User: What chemical problem does this site on a bacterial DUF6876 domain-containing protein pose for an antibody Fv?

Target: MCDNNQRRQEIEANLSQFCGSTTFYRHPLFRGFLYTEGVQYLAEAAEAYWLIDCILSHQINPKVKNNPDLQEFQLWQLVVSEDQTAVLTCLRDTDDPVLSQEIGYTDFCLPEISFYLCNKTLMLKSEY

Starting Fv: VH: QVQLQQSGPRLVRPSQTLSLTCAISGDSITIEISSWNWIRQSPSRGLEWLGYTAYDGSWRNDYAVSVKSRITVNPDTSRNQFTLQLNSVTPEDTALYYCARNNQDAGLDYWGQGTLVTVSS VL: QSALTQPASVSGSPGQSITISCTGTSSDIGGYATVSWYQQHPDKAPKVLLYYLNYRASGVSSRFSGSKSGNTASLTISGLQAEDQADYHCSSSNRNSYFVFGGGTKLTVL

Computed backbone of the complex, before any changes:
């Protein structure tokens, strides 16, 4: 559980340092996908490997898999509410949602986070 | 259709090496979205993942901690097969051994027929 | 390392719904690890039913569904049928373990 305001502020400050990536990590289960240094940092610091796994598990959803534009570029957004519920949304572009997943409980410490999935590589928006 | 066909001896003496082979048809061992796994099953431990080999421009392996010092999984691209070698076996290694494909889109979706290996004097 | 805990057996009558639990640690289940379920009939290899919590494998009836709450994943079989009598195994995958299995649950259809 990422459970204090100081930890959240530290993570947010450190995320701003990721402007690109020279090291890429292959997902051990979803082997066709990579993720960046910034995504690795977030997953470790916020105990959020589940979020990477959740995003990648949806790649077989017909609404994603059968959309050619989504094979090149996806925007993923997690928004966490004060009651510790959350919504994870896949968007084709700003204001163009394709699917959403309601999450009944999460202790993820940031109120929101976004990712780009570009050419099978998951990255922070700052690393695009 | 993908099929996994196992072969190898069913009786192994303690301290020797257990060797099994899994031949793949209907898929290539070098397909990057898949990994090639060994799993065993016994009444006392149930299903137990042992290790895998996978290709992504180079060969990668990882093994379960419980057997890591004794296990090797080797691909053979020319024969489209992979092998399990488990060294220094004891009777506790007696189990039904399976090979299985993990596919990122479907999990452990194809399994070999199983080979019951008995480790006994 | 960690084994997933399943009940040793469950039973139900035809037409009923039953649930099989699979409990682990936060790194195994609670962090939304990739949870899969396998059906195994006697003398057969396991067959994947659900992968990544609730995606059904090809040919698997919609009577099978998966869910997760906290550190517990659940397999629900609705409209229980005689052919559902089998062993059921859960598994999870995370960055430190490629596959961790539960001990298995024997389902008896009465």
């Amino acid at each position: 559980m990422c459970d204090n305001n100081q930890r959240r502020q530290e993570i947010e400050a450190n995320l701003s340092q990721f402007c690109g990536s020279t090291t890429f990590y292959r997902h051990p289960l979803f082997r066709g996908f990579l993720y960046t240094e910034g995504v690795q940092y977030l997953a470790e610091a916020a105990e959020a490997y589940w979020l990477i796994d959740c995003i990648l598990s949806h790649q077989i959803n017909p609404k994603v898999k059968n959309n050619p534009d989504l094979q090149e570029f996806q925007l993923w957004q997690l928004v966490v509410s004060e009651d510790q519920t959350a919504v994870l949304t896949c968007l084709r572009d700003t204001d163009d949602p394709v699917l959403s997943q309601e999450i009944g409980y999460t202790d993820f410490c940031l109120p929101e986070i976004s990712f780009y999935l570009c050419n099978k590589t998951l990255m922070l928006k700052s690393e695009y | 259709q993908v099929q996994l066909q196992q072969s190898g001896p069913r009786l192994v003496r303690p301290s020797q090496t257990l060797s099994l082979t899994c031949a793949i048809s209907g898929d290539s061992i070098t397909i990057e979205i898949s990994s090639w796994n060994w799993i065993r099953q016994s009444p006392s431990r149930g299903l137990e993942w042992l290790g895998y080999t996978a290709y992504d421009g180079s060969w990668r392996n990882d093994y379960a901690v419980s057997v890591k010092s004794r296990i090797t999984v080797n691909p053979d691209t020319s024969r489209n097969q992979f092998t399990l070698q488990l060294n220094s076996v004891t009777p506790e290694d007696t189990a039904l051994y399976y090979c299985a494909r993990n596919n990122q889109d479907a999990g452990l979706d194809y399994w070999g027929q199983g080979t019951l290996v008995t480790v006994s004097s | 390392q960690s084994a997933l805990t399943q009940p040793a057996s469950v039973s139900g009558s035809p037409g009923q719904s039953i649930t099989i639990s699979c409990t682990g640690t936060s790194s195994d289940i609670g962090g939304y690890a990739t949870v899969s379920w396998y059906q195994q009939h006697p003398d057969k290899a396991p067959k994947v039913l659900l992968y990544y919590l609730n995606y059904r494998a090809s040919g698997v009836s919609s009577r099978f569904s998966g869910s997760k709450s906290g550190n517990t994943a659940s397999l629900t079989i609705s409209g229980l049928q005689a052919e559902d009598q089998a062993d059921y195994h859960c598994s999870s995958s995370n960055r430190n373990s490629y596959f961790v299995f539960g001990g298995g649950t024997k389902l008896t259809v009465l």

Model: The site spans a loop and a helix, mixing exposed hydrophobic side chains with charges and backbone groups. A binder has to cover the greasy parts while finding partners for any polar groups it takes out of water. The structures here are modelled, so every effect on binding is a prediction rather than a measurement. Numbering is sequential along each chain, not by an antibody scheme.

User: What does I to N at heavy position 33 do?

Model: Predicted binding is about unchanged, and the start remains the running best. In CDR-H1, isoleucine only grazes target R31 and G32, whereas asparagine hydrogen-bonds to the G32 backbone. The new bond may just repay the cost of removing the amide from water.

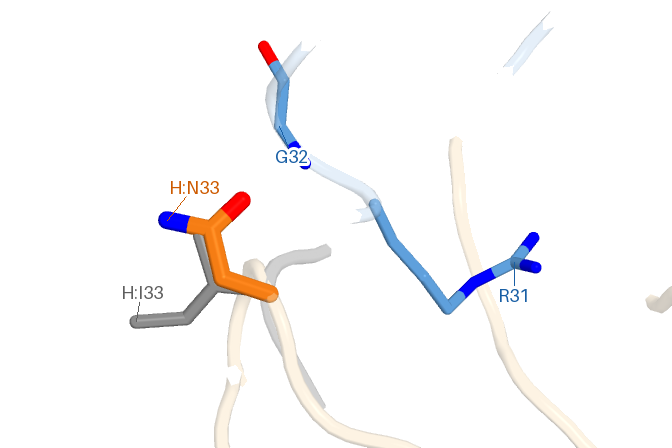
Heavy I to N at position 33 beside target R31 and G32, with the old side chain gray, the new one orange and target residues blue. In every panel, a dashed line is a polar contact in that particular model; the discussion ignores those that don't recur across predictions.

User: And S to E at heavy position 35?

Model: Computed binding goes down sharply, so serine stays. This CDR-H1 residue lightly brushes target R31. Glutamate might seem a natural partner for arginine, but the candidate has no reliable bound arrangement. Perhaps a longer, charged side chain does not fit here.

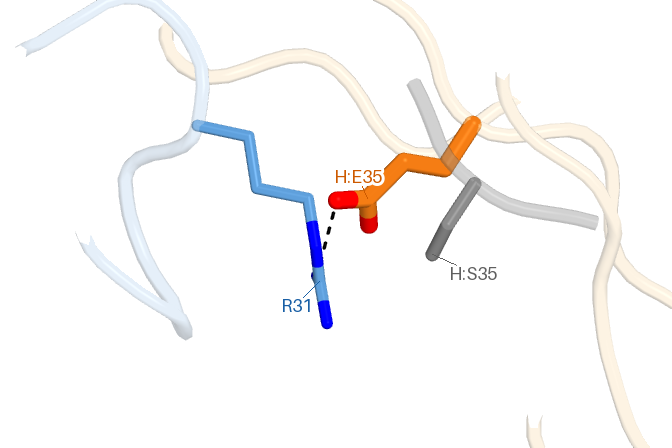
Heavy S to E at position 35, with target R31.

User: What about Y to D at light position 51 with Y to A at light position 55?

Model: The pair scores below the running best and is dropped. Both tyrosines lie against target I60, and Y55, in CDR-L2, also hydrogen-bonds to target H58. Aspartate at framework position 51 still meets I60, but alanine hardly reaches it and loses the bond. Elsewhere, heavy E32 gains a salt bridge to target R26, while heavy Q104 loses its bond to target R31 and light T34 leaves target L29. Poorer hydrophobic cover for I60 is a plausible cause, though neither change is isolated.

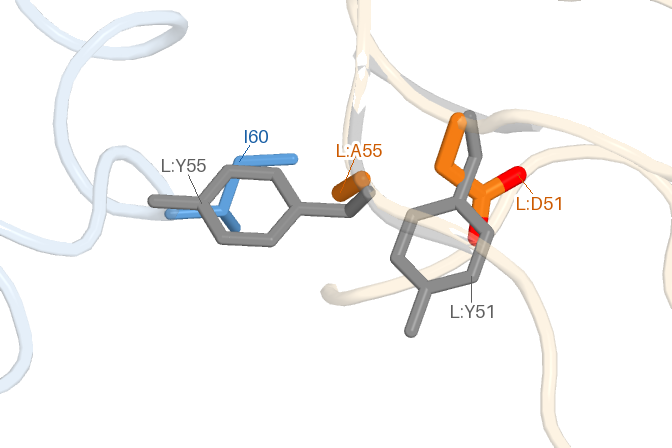
Light Y to D at position 51 and Y to A at position 55, with target I60.

User: How does I to R at heavy position 33 fare alongside T to H at light position 34?

Model: This candidate is predicted to weaken binding and is set aside. The arginine finds no lasting contact where isoleucine grazes the target loop. In CDR-L1, threonine rests on target L29, F30 and D53, while histidine meets F30 and I60. The binding position shifts: heavy Y52 reaches target R31 and light Y32 bonds to target D53, but heavy Q104 and light Y52 both leave F30, and Q104 loses its R31 bond. The bulkier histidine may push the partners out of register, though the arginine could contribute.

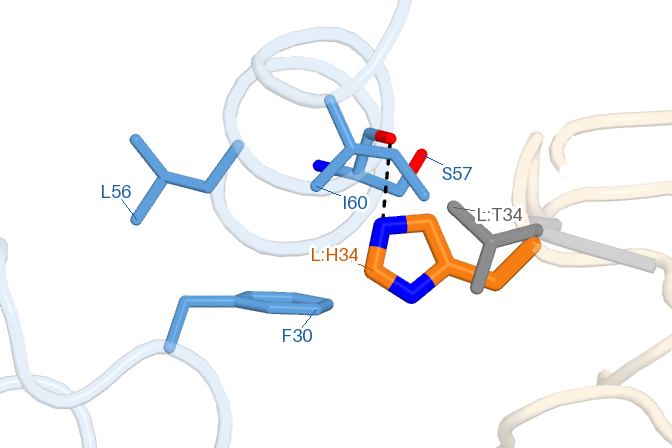
Light T to H at position 34, with target F30, L56, S57 and I60.

User: What happens with S to T at light position 93?

Model: Computed binding goes up, making this the running best. Serine and threonine at this CDR-L3 position both touch target L29, so the contacts alone do not explain the gain. The extra methyl group may fit the leucine more snugly.

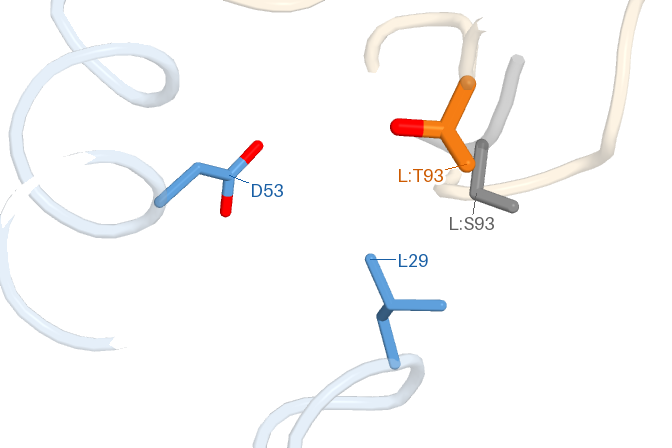
Light S to T at position 93, with target L29 and D53.

User: And Q to N at heavy position 104 plus Y to W at light position 52?

Model: Predicted binding is greatly reduced, and neither change is kept. Heavy Q104, in CDR-H3, lies against target F30 and hydrogen-bonds to the backbone of R31 and G32. Light Y52, in CDR-L2, covers target F30, S57 and I60. The candidate cannot be placed with confidence. Asparagine may fall short of the backbone, tryptophan may crowd its neighbours, or both.

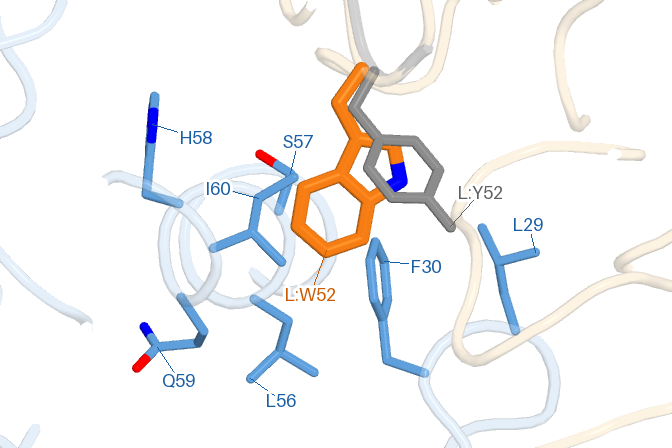
Light Y to W at position 52, with target residues including F30, S57 and I60.

User: What about A to D at light position 33?

Model: It is predicted to be severely damaging, so alanine remains. This small CDR-L1 side chain sits against target C54, and no dependable complex emerges with aspartate. A carboxylate would probably be costly to bury there, especially near target D53.

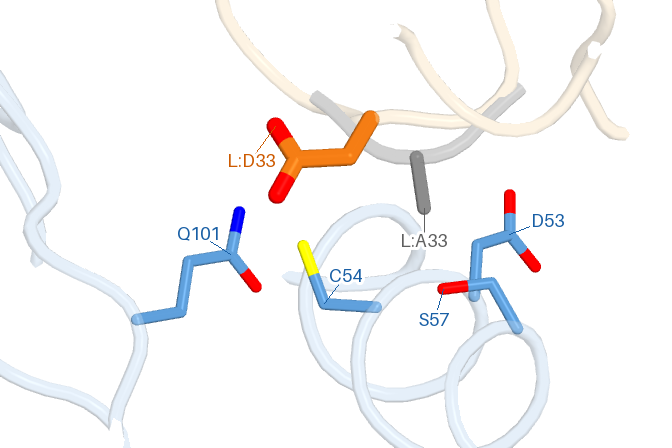
Light A to D at position 33, with target D53, C54, S57 and Q101.

User: How about G to E at light position 30?

Model: The change is predicted to be tolerated, with no clear gain, and is not carried forward. Glycine in CDR-L1 scarcely meets target W50, while glutamate rests against it and forms a hydrogen bond. It also approaches target D107, so repulsion between the acids may cancel the benefit.

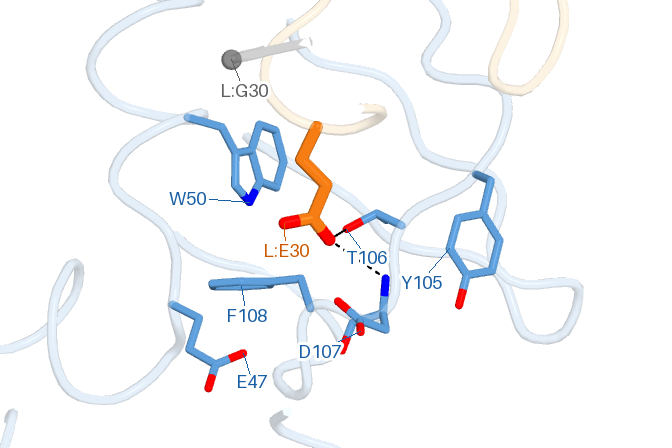
Light G to E at position 30, with target residues including W50 and D107.

User: What does Y to N at light position 52 do?

Model: It scores below the running best, which keeps its tyrosine. Asparagine retains the contact with target S57 but gives up F30 and I60. A short polar amide seems unable to bridge those hydrophobic side chains as a ring does.

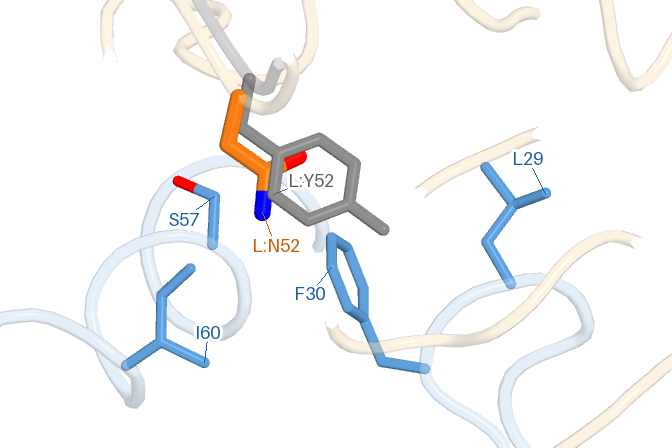
Light Y to N at position 52, with target L29, F30, S57 and I60.

User: And Y to R at light position 52?

Model: Computed binding goes down steeply, and tyrosine again stays. There is no trustworthy placement to show what becomes of the contacts with target F30, S57 and I60. Arginine has reach, but its charge probably suits this largely nonpolar patch poorly.

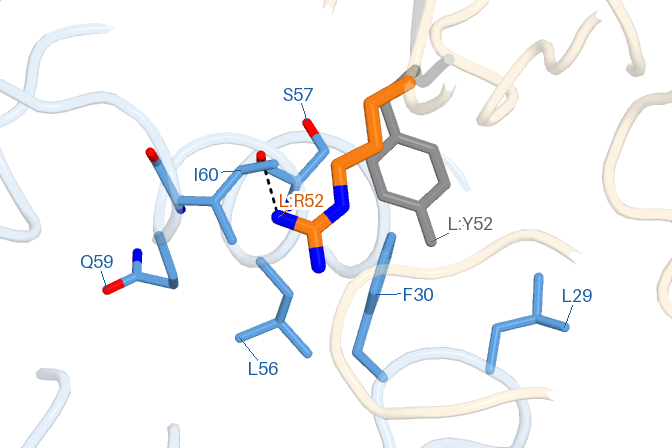
Light Y to R at position 52, with target residues including F30, S57 and I60.

User: What follows from E to I at heavy position 32?

Model: Predicted binding is improved, and the change joins light T93 in the running best. Either CDR-H1 residue bonds to target R31 through its own backbone, so the acid is not needed for that link. Heavy D56 loses its salt bridge to R31 and light A33 its contact with target C54, leaving the gain unexplained by contacts. Isoleucine may simply be easier to shield from water.

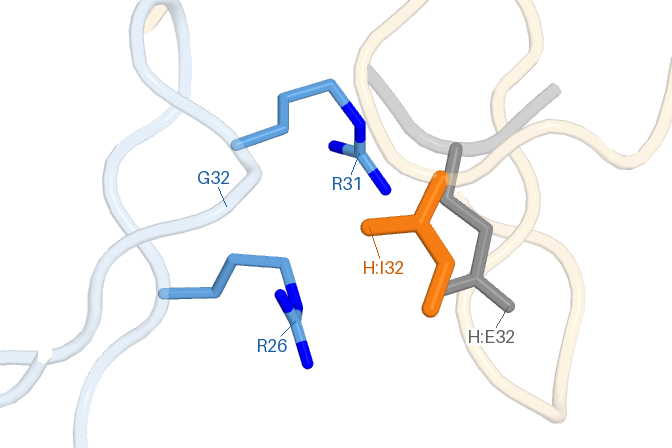
Heavy E to I at position 32, with target R26, R31 and G32.

User: What about S to W at heavy position 35 with Q to I at heavy position 104?

Model: This candidate scores far below the running best and is discarded. S35 skims target R31, while Q104 touches target F30 and F33 and bonds to the loop backbone. With both replaced, the bound arrangement is uncertain. Isoleucine's side chain cannot make those bonds and tryptophan may be too large, but their effects are not separated.

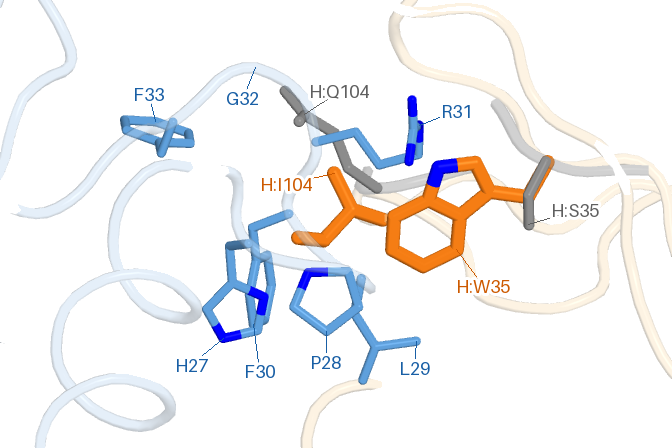
Heavy S to W at position 35 and Q to I at position 104, with target H27 through F33.

User: And Q to L at heavy position 104 alone?

Model: It is predicted to weaken binding greatly, so glutamine is retained. No convincing complex is modelled. Leucine is similar in size and could in principle meet the target phenylalanines, but it has no amide for the backbone of target R31 and G32. That suggests those hydrogen bonds help anchor the Fv.

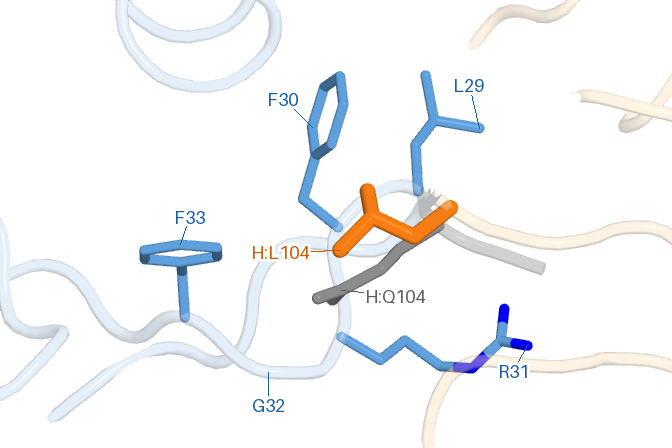
Heavy Q to L at position 104, with target L29 through F33.

User: How does Y to F at light position 51 fare with T to R at light position 93?

Model: The pair is predicted to be advantageous and becomes the running best. Phenylalanine keeps the contact with target I60 without a hydroxyl. Arginine trades threonine's contact with target L29 for a salt bridge to target D53. Heavy Y52 and R60 gain bonds to the target backbone at P28 and R26, respectively, and R60 also leans on P28. Light Y32 and R95 lose their packing against target C54 and Y49. The salt bridge is an appealing explanation, but neither change can be credited alone.

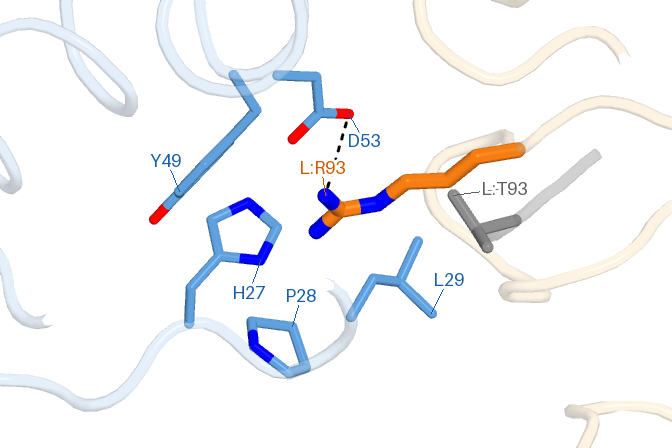
Light T to R at position 93, with target residues including L29, Y49 and D53.

User: Which design ranks highest overall?

Model: The one with heavy I32, light F51 and light R93. It scores far above the start, and its interface is confidently predicted.

Its sequence: VH: QVQLQQSGPRLVRPSQTLSLTCAISGDSITIIISSWNWIRQSPSRGLEWLGYTAYDGSWRNDYAVSVKSRITVNPDTSRNQFTLQLNSVTPEDTALYYCARNNQDAGLDYWGQGTLVTVSS VL: QSALTQPASVSGSPGQSITISCTGTSSDIGGYATVSWYQQHPDKAPKVLLFYLNYRASGVSSRFSGSKSGNTASLTISGLQAEDQADYHCSSRNRNSYFVFGGGTKLTVL

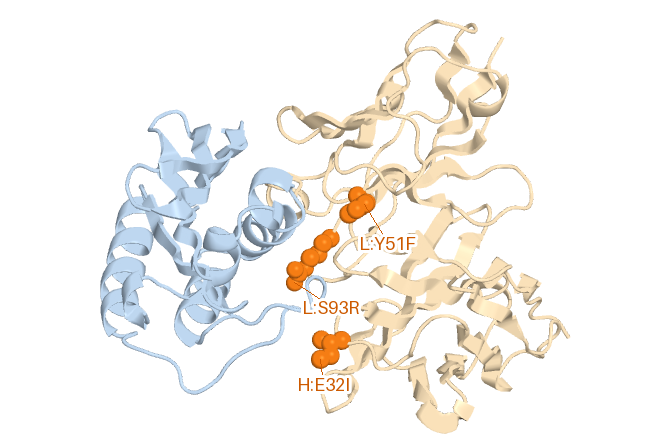
The whole final complex, with the target pale blue, the binder pale orange and side chains that differ from the start as orange spheres.

User: What does this target want from a binder?

Model: The predictions favor glutamine at heavy 104, bonding to the backbone of target R31 and G32, and tyrosine at light 52, spanning target F30, S57 and I60. Rings at light 51 and 55 appear to help cover I60, though that evidence comes from paired changes. Isoleucine is preferred to glutamate at heavy 32. At light 93, threonine ranks above serine, and arginine reaching target D53 ranks higher still when accompanied by light F51.

They also favor keeping heavy 35 and light 33 small and uncharged. They disfavor aliphatic replacements for heavy Q104, and a short polar or positively charged side chain in place of light Y52. An added hydrogen bond, as at heavy 33 or light 30, does not by itself improve predicted binding.